Engineer: The target is a bacterial YdhG-like domain-containing protein: MTNRNPDVDAWFATYENPQKDLVQAVRNVMLAADSRLGEVIKWKAPTFVYKGNVASFFPRATRHVTLMFHTGASLPDPQGIFSGEGETGRSVQIADRADLDAKSEALQGLVRAWIAARDGSN

The starting binder is a nanobody: QVQLVESGGGMVQPGGSLRLSCAASGFTISGSKMSWVRRAPGKGPEWVSTIDVEDGEINYADSVKGRFTISRDNAKNTLYLQMNSLKPEDTALYYCAAFIPETFKHHWGQGTQVTVSS

In silico complex, binder last:
Amino acid sequence: MTNRNPDVDAWFATYENPQKDLVQAVRNVMLAADSRLGEVIKWKAPTFVYKGNVASFFPRATRHVTLMFHTGASLPDPQGIFSGEGETGRSVQIADRADLDAKSEALQGLVRAWIAARDGSN
Amino acid sequence: QVQLVESGGGMVQPGGSLRLSCAASGFTISGSKMSWVRRAPGKGPEWVSTIDVEDGEINYADSVKGRFTISRDNAKNTLYLQMNSLKPEDTALYYCAAFIPETFKHHWGQGTQVTVSS
């Protein structure tokens, strides 16, 4: 996969969390949405990037995987997978692999909406 | 306690300029990802600009590129948005927002109104 970053692999090598395998599965779903989506370590967490910060994992969450979309309030969410309120951020919580499978298309839709917005199309 | 207080809004004619300020307390803006978000009448939140803590990267929405400039003064713990060549489409309530990595939480202020009309 051409959009993987070895620094993120290194972060996972020392990451201790009961949800570690699910976090990796969510990472793979996100990266598969579009080859232009990149990943870096920011704020001590895996962060997806494309002309700005798309979303970051919350590494301390232990009961579900939490993915914070930093300007998620400005993204369309037609399948309603966002939680949270306010003017900027939104979260997606993923409880297990079955929940990831149910939300995978919606997650990839959010990535594509971000990329479309950043490429100057309306 | 985290607080963000926006100011500097007002009424201006098209082509005019305004400088928005956001005074932060309860945290240090230099360690945070700071953003401006706006909400036009009858519309949802629209991201305007972000200045990132770790790489210092600045990003703008296409609709404001070349006209708006985000900056911060770490000594005053204050975020700014310089808005030039204002258009009626820029009319909105402008919110200052912070993402604080240590708590993994977003915060925002009450907003300051900008009205651009002839």
């Amino acid at each position: 996969m051409t959009n993987r970053n070895p620094d993120v692999d290194a972060w996972f090598a020392t990451y201790e969390n009961p949800q570690k395998d699910l976090v990796q599965a969510v990472r793979n779903v996100m990266l598969a949405a579009d080859s232009r989506l990149g990943e870096v370590i920011k704020w001590k967490a895996p962060t997806f990037v494309y002309k700005g910060n798309v979303a970051s994992f919350f590494p301390r969450a232990t009961r579900h995987v939490t993915l914070m979309f930093h300007t998620g309030a400005s993204l369309p969410d037609p399948q309603g997978i966002f939680s949270g309120e306010g003017e900027t951020g939104r979260s997606v919580q993923i409880a297990d692999r079955a929940d990831l499978d149910a939300k995978s298309e919606a997650l990839q839709g959010l990535v594509r909406a971000w990329i479309a917005a950043r490429d100057g199309s309306n | 306690q985290v607080q963000l207080v926006e100011s500097g809004g007002g009424m201006v004619q098209p082509g005019g300029s305004l400088r928005l300020s956001c005074a932060a307390s309860g945290f240090t803006i230099s360690g945070s990802k700071m953003s401006w978000v706006r909400r036009a009448p009858g519309k949802g939140p629209e991201w305007v600009s972000t200045i990132d803590v770790e790489d210092g990267e600045i990003n703008y929405a296409d609709s404001v590129k070349g006209r708006f400039t985000i900056s911060r003064d770490n000594a005053k713990n204050t975020l700014y948005l310089q808005m030039n060549s204002l258009k009626p489409e820029d009319t909105a309530l402008y919110y200052c927002a912070a993402f604080i990595p240590e708590t993994f939480k977003h915060h925002w202020g009450q907003g300051t109104q900008v009205t651009v009309s002839s």

How does it sit on the target?

Analyst: It has no reliably predicted placement. All structures and binding effects discussed here come from calculation, not experiment. Residues are numbered sequentially along each chain, without an antibody scheme.

Engineer: Each trial mutates the best binder so far, the template. What does Phe104Met in CDR3 do?

Analyst: Phe104 has no assignable partners, and predicted binding is weaker with methionine. The placement stays uncertain, so contacts offer no explanation.

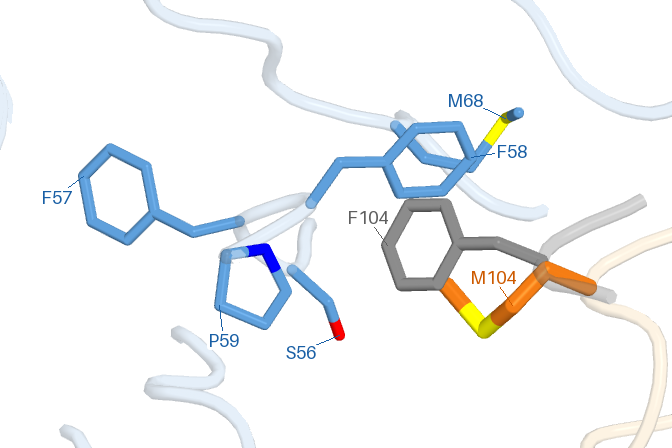
Phe104Met, with the old side chain gray, the new one orange, and target Ser56, Phe57, Phe58, Pro59 and Met68 blue. In every panel, a dashed line is a polar contact in that particular model; only those that persist from model to model count as bonds in the text.

Engineer: And Pro101Leu, in the same loop?

Analyst: The proline's contacts are equally unknown. The calculation disfavors leucine, and there is still no dependable pose to interpret.

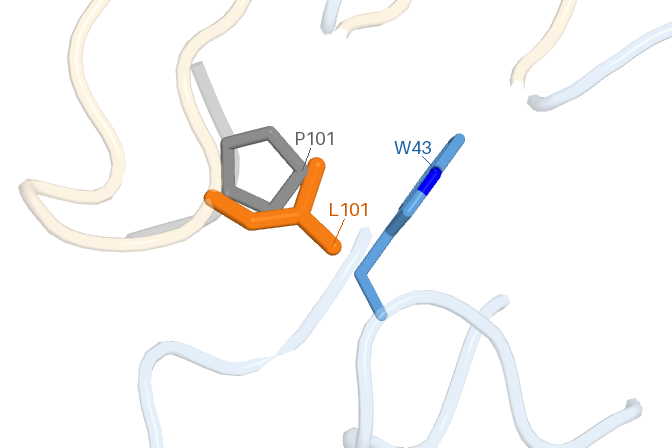
Pro101Leu beside target Trp43.

Engineer: What about Phe99Asn, also in CDR3?

Analyst: Phe99 cannot be placed against the target either. The mutation is a predicted loss, with the binding geometry unresolved.

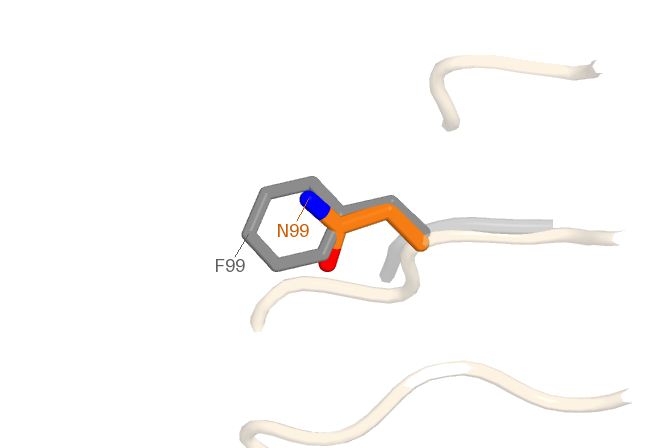
Phe99Asn, with the old binder laid onto the new pose and no target residue near enough to draw.

Engineer: What happens with Lys33Glu in CDR1?

Analyst: Lys33 has no defined partners. Predicted affinity increases greatly, and this becomes the template. The nanobody now has a credible pose, in which Glu33 hydrogen-bonds to target Asn53 and His70 and rests against Trp43 and His70. A shorter side chain that accepts hydrogen bonds probably suits this patch better than a long, positive donor.

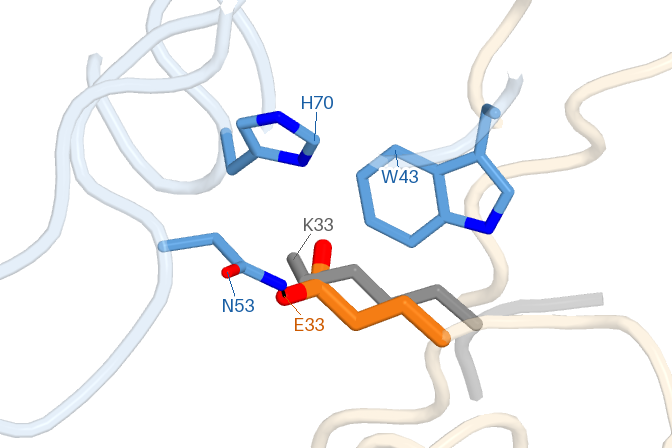
Lys33Glu among target Trp43, Asn53 and His70.

Engineer: With Glu33 in place, how does Phe104Trp fare?

Analyst: Phe104 lies against target Ser56, Phe57, Phe58 and Met68. Tryptophan is predicted to stabilize the complex and joins the template. It touches the same residues, so its larger ring system may simply cover this mostly hydrophobic surface more fully.

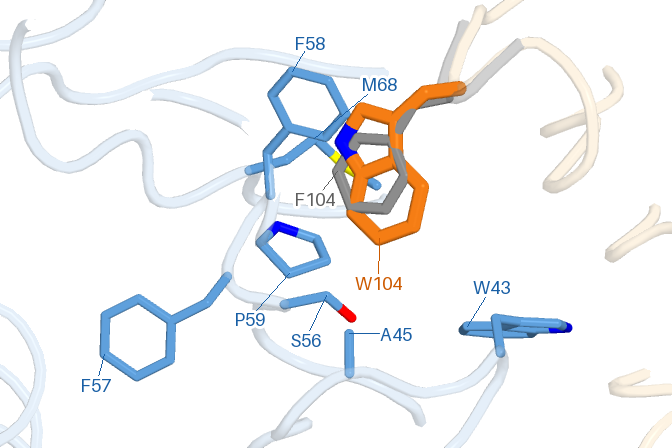
Phe104Trp with target Ser56, Phe57, Phe58, Met68 and their neighbors.

Engineer: And His106Gln in CDR3?

Analyst: His106 nestles against target Met68, His70 and Gly89 and hydrogen-bonds to Thr88. Predicted binding is weaker with glutamine. It touches target Thr71 and Gly89 and bonds to the Thr71 backbone, while binder Trp104 loses target Met68. The new bond apparently cannot replace the ring's packing and its link to Thr88.

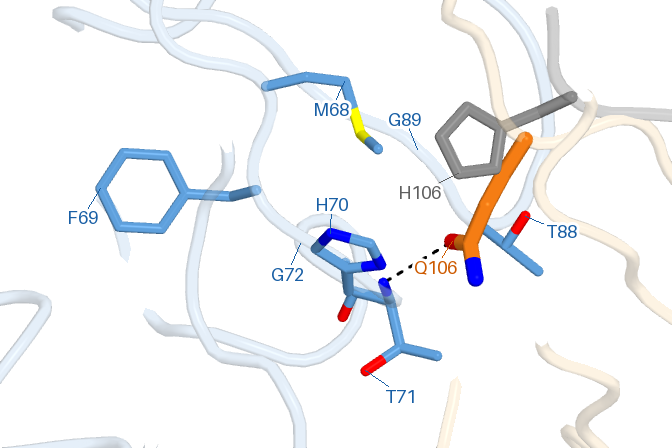
His106Gln with target Met68, His70, Thr71, Thr88 and Gly89.

Engineer: What does His106Lys give?

Analyst: It replaces the same ring between target Met68, His70 and Thr88, and gives a large predicted loss. Lysine keeps target Gly89 and bonds to the His70 backbone. Binder Pro45 and Trp104 gain contacts with target Glu87 and Pro59, respectively, but a flexible, charged chain seems a poor substitute for the compact ring.

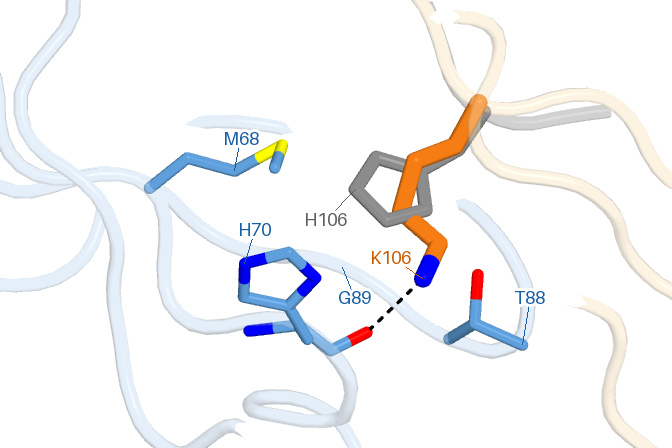
His106Lys near target Met68, His70, Thr88 and Gly89.

Engineer: How about Glu54Met in CDR2?

Analyst: Glu54 makes no lasting contact with the target. Predicted affinity is essentially unchanged, so the template keeps glutamate. Methionine does reach target Trp43, but an added contact need not add stability.

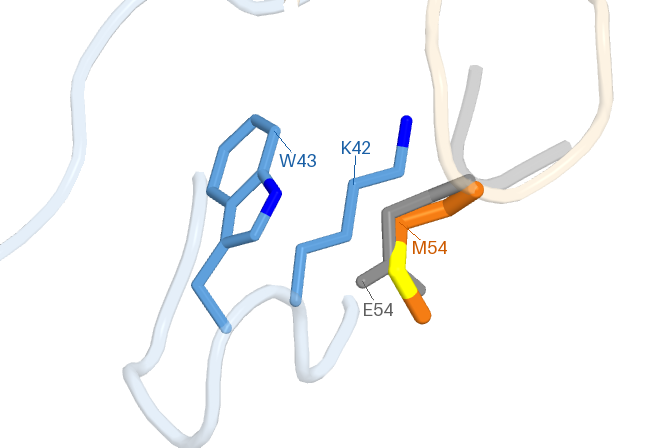
Glu54Met beside target Lys42 and Trp43.

Engineer: What comes of Trp104Tyr?

Analyst: Trp104 covers target Ser56, Phe57, Phe58 and Met68. Tyrosine is disfavored by the calculation. It bonds to the target's Phe57 backbone and touches Phe58 and Pro59. Binder His106 trades its bond to target Thr88 for one to the His70 backbone, and binder Gly31 gains a backbone bond to target Trp43. Taken with methionine and phenylalanine, this suggests that broad aromatic coverage matters most here.

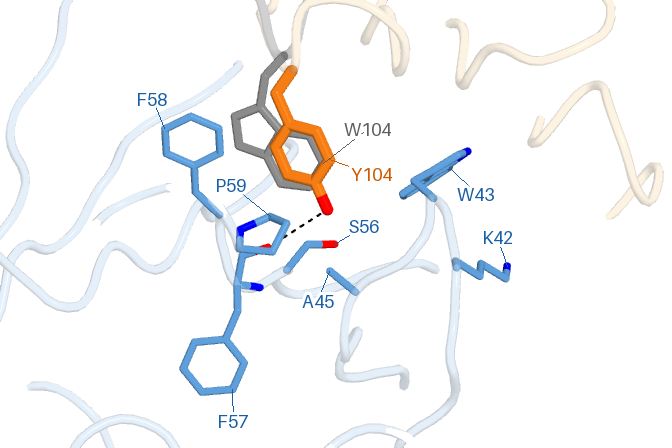
Trp104Tyr with target Trp43, Ser56, Phe57, Phe58 and Pro59.

Engineer: And Ala97His, at the base of CDR3?

Analyst: Ala97 sits against target Thr88. Predicted affinity decreases sharply. Histidine finds no stable partner, the backbones of binder Pro45 and Trp47 lose their bonds to target Ser74, and binder Tyr95 leaves target Glu87. The extra bulk may push the framework out of position.

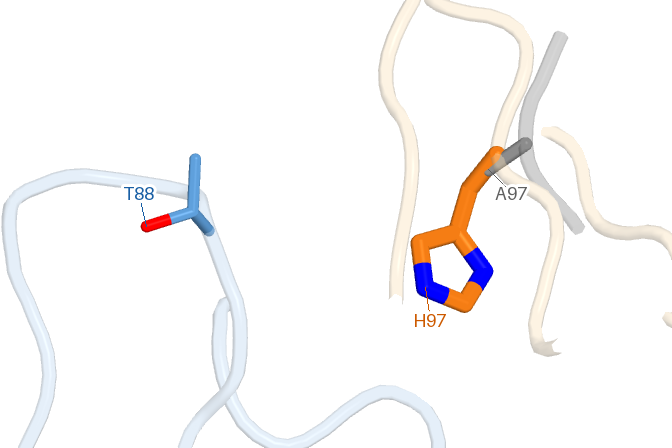
Ala97His beside target Thr88.

Engineer: How does the His106Ser trial go?

Analyst: The histidine contacts target Met68, His70, Thr88 and Gly89. Serine is predicted to destabilize the complex greatly. It keeps only Thr88, touching it and bonding through its own backbone. Binder His107 and Trp108 gain hydrogen bonds, but binder Arg39 loses its salt bridge to target Glu87, other framework contacts go, and binder Lys65 approaches the like-charged target Lys51. Removing the ring seems to shift the wider interface.

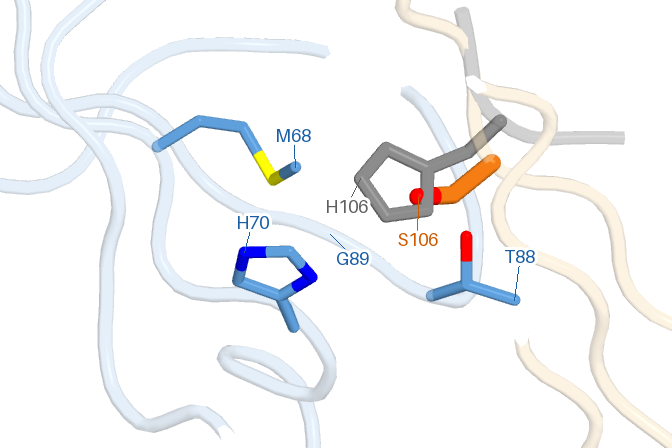
His106Ser among target Met68, His70, Thr88 and Gly89.

Engineer: What about Glu33Gln?

Analyst: Glu33 hydrogen-bonds to target Asn53 and His70. Predicted binding is about the same, and glutamate stays. Glutamine keeps the Asn53 bond and leans on target Trp43 while losing His70, and several CDR3 contacts rearrange. Negative charge therefore looks dispensable. The earlier gain may come from removing lysine and supplying a partner for Asn53.

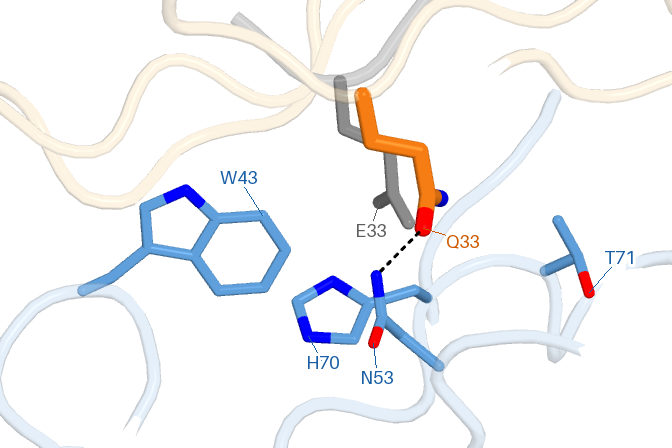
Glu33Gln with target Trp43, Asn53, His70 and Thr71.

Engineer: And Asp52Trp in CDR2?

Analyst: Asp52 forms a salt bridge with target Lys42 and a hydrogen bond with Asn53. The calculation strongly disfavors tryptophan, which merely grazes Asn53. The likely cost is giving up both polar interactions for a bulky ring that finds little to cover.

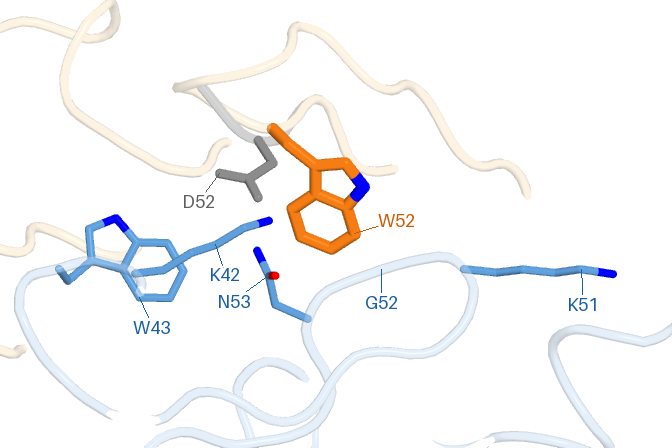
Asp52Trp near target Lys42, Trp43, Lys51, Gly52 and Asn53.

Engineer: What does Phe99Ser do?

Analyst: In this template, Phe99 fits against target Trp43, Met68 and His70. Predicted binding is far weaker with serine, and the nanobody can no longer be placed reliably. A small polar group presumably leaves that cluster without its packing partner.

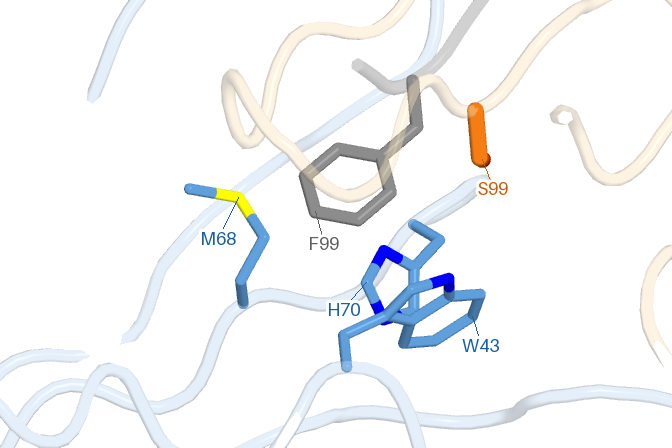
Phe99Ser with target Trp43, Met68 and His70.

Engineer: And Phe99Tyr?

Analyst: This adds a hydroxyl to the ring in that same cluster, and the result is a predicted loss. Tyrosine retains target Trp43 and His70 but not Met68. Binder Glu33 loses its hold on target His70, although binder Pro45 and His106 gain contacts. The hydroxyl may disturb a closely fitted arrangement.

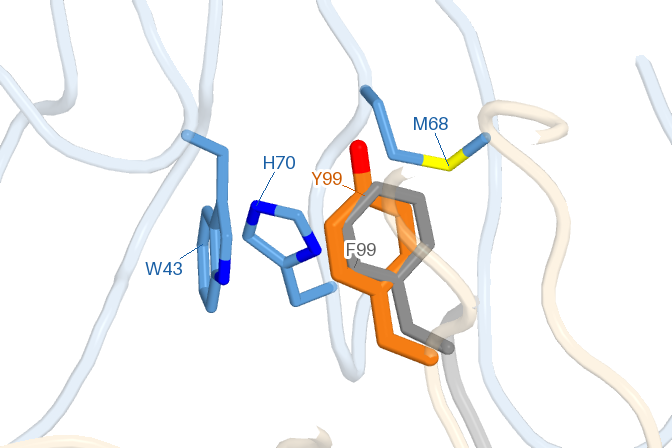
Phe99Tyr beside target Trp43, Met68 and His70.

Engineer: How does Phe99Leu compare with the template?

Analyst: Again the starting point is the ring against target Trp43, Met68 and His70. Predicted affinity decreases greatly. Leucine touches the same residues, so the contacts alone do not explain it. Across the substitutions here, a flat, nonpolar aromatic face seems to fit best.

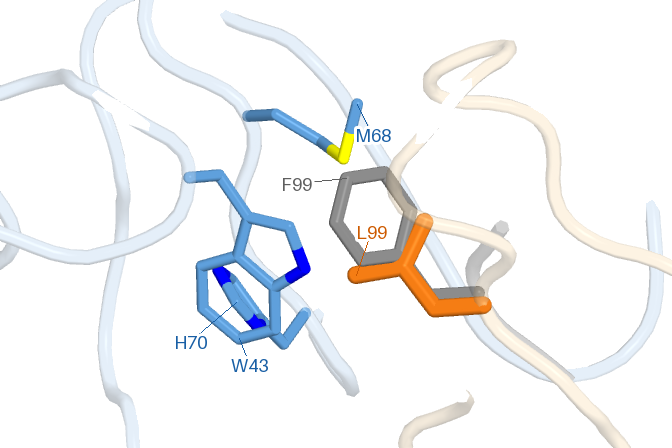
Phe99Leu among target Trp43, Met68 and His70.

Engineer: What happens with Ala97Leu?

Analyst: Alanine's methyl group meets target Thr88, and replacing it brings a large predicted loss. Leucine touches target Thr71 instead. Some new packing appears elsewhere, but as with histidine, the framework's bonds to target Ser74 disappear and binder Tyr95 leaves target Glu87. Such different side chains doing similar damage points to size as the problem.

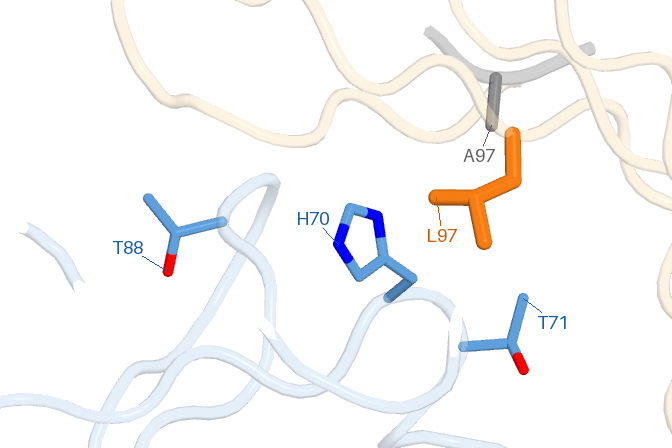
Ala97Leu with target His70, Thr71 and Thr88.

Engineer: And Asn59Trp in CDR2?

Analyst: Asn59 rests against target Lys51. The calculation shows no appreciable change, so asparagine stays. Tryptophan reaches both Lys51 and Gly52, but covering more of this target loop appears to add little.

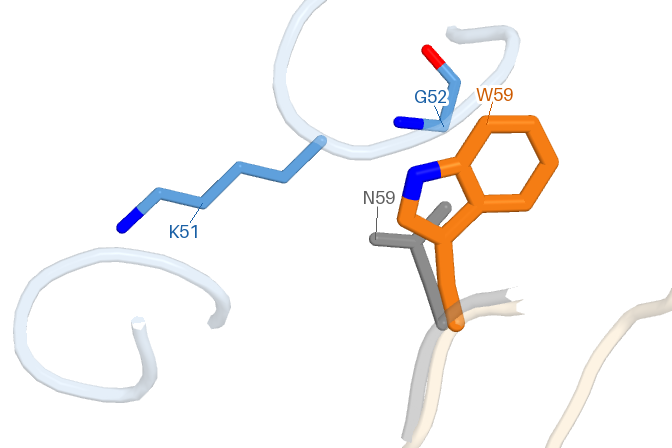
Asn59Trp beside target Lys51 and Gly52.

Engineer: Which design is best overall?

Analyst: Lys33Glu/Phe104Trp, which has a confidently modelled interface and far stronger predicted binding than the start: QVQLVESGGGMVQPGGSLRLSCAASGFTISGSEMSWVRRAPGKGPEWVSTIDVEDGEINYADSVKGRFTISRDNAKNTLYLQMNSLKPEDTALYYCAAFIPETWKHHWGQGTQVTVSS

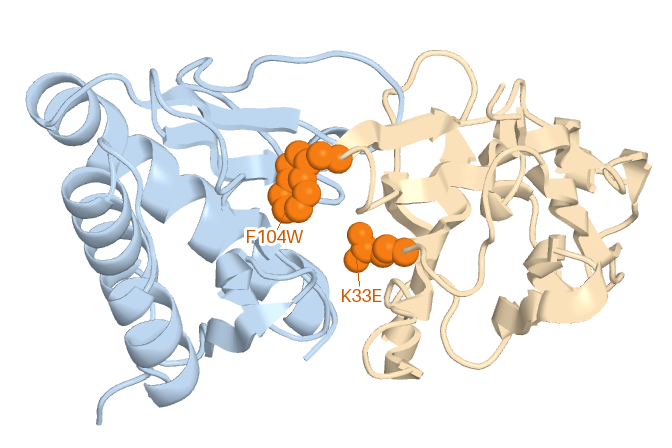
The whole final complex, with the target pale blue, the binder pale orange and the Lys33Glu/Phe104Trp side chains as orange spheres.

Engineer: What does this target want from a binder?

Analyst: The predictions favor CDR3 rings gathered around target Met68: phenylalanine at 99 against target Trp43 and His70, tryptophan at 104 over target Ser56 to Phe58, and histidine at 106 bonding to target Thr88. Beside them, they favor glutamate or glutamine at binder position 33 for target Asn53, and aspartate at 52 for target Lys42.

They also favor a small residue, alanine, at binder position 97, probably because it lets the framework settle against target Ser74 and Glu87. Added hydrophobic contact at binder positions 54 and 59 brings no predicted benefit. The changes to avoid in the binder are lysine at 33, bulk at 52 or 97, and smaller, more flexible or hydroxyl-bearing replacements for the rings at 99, 104 and 106.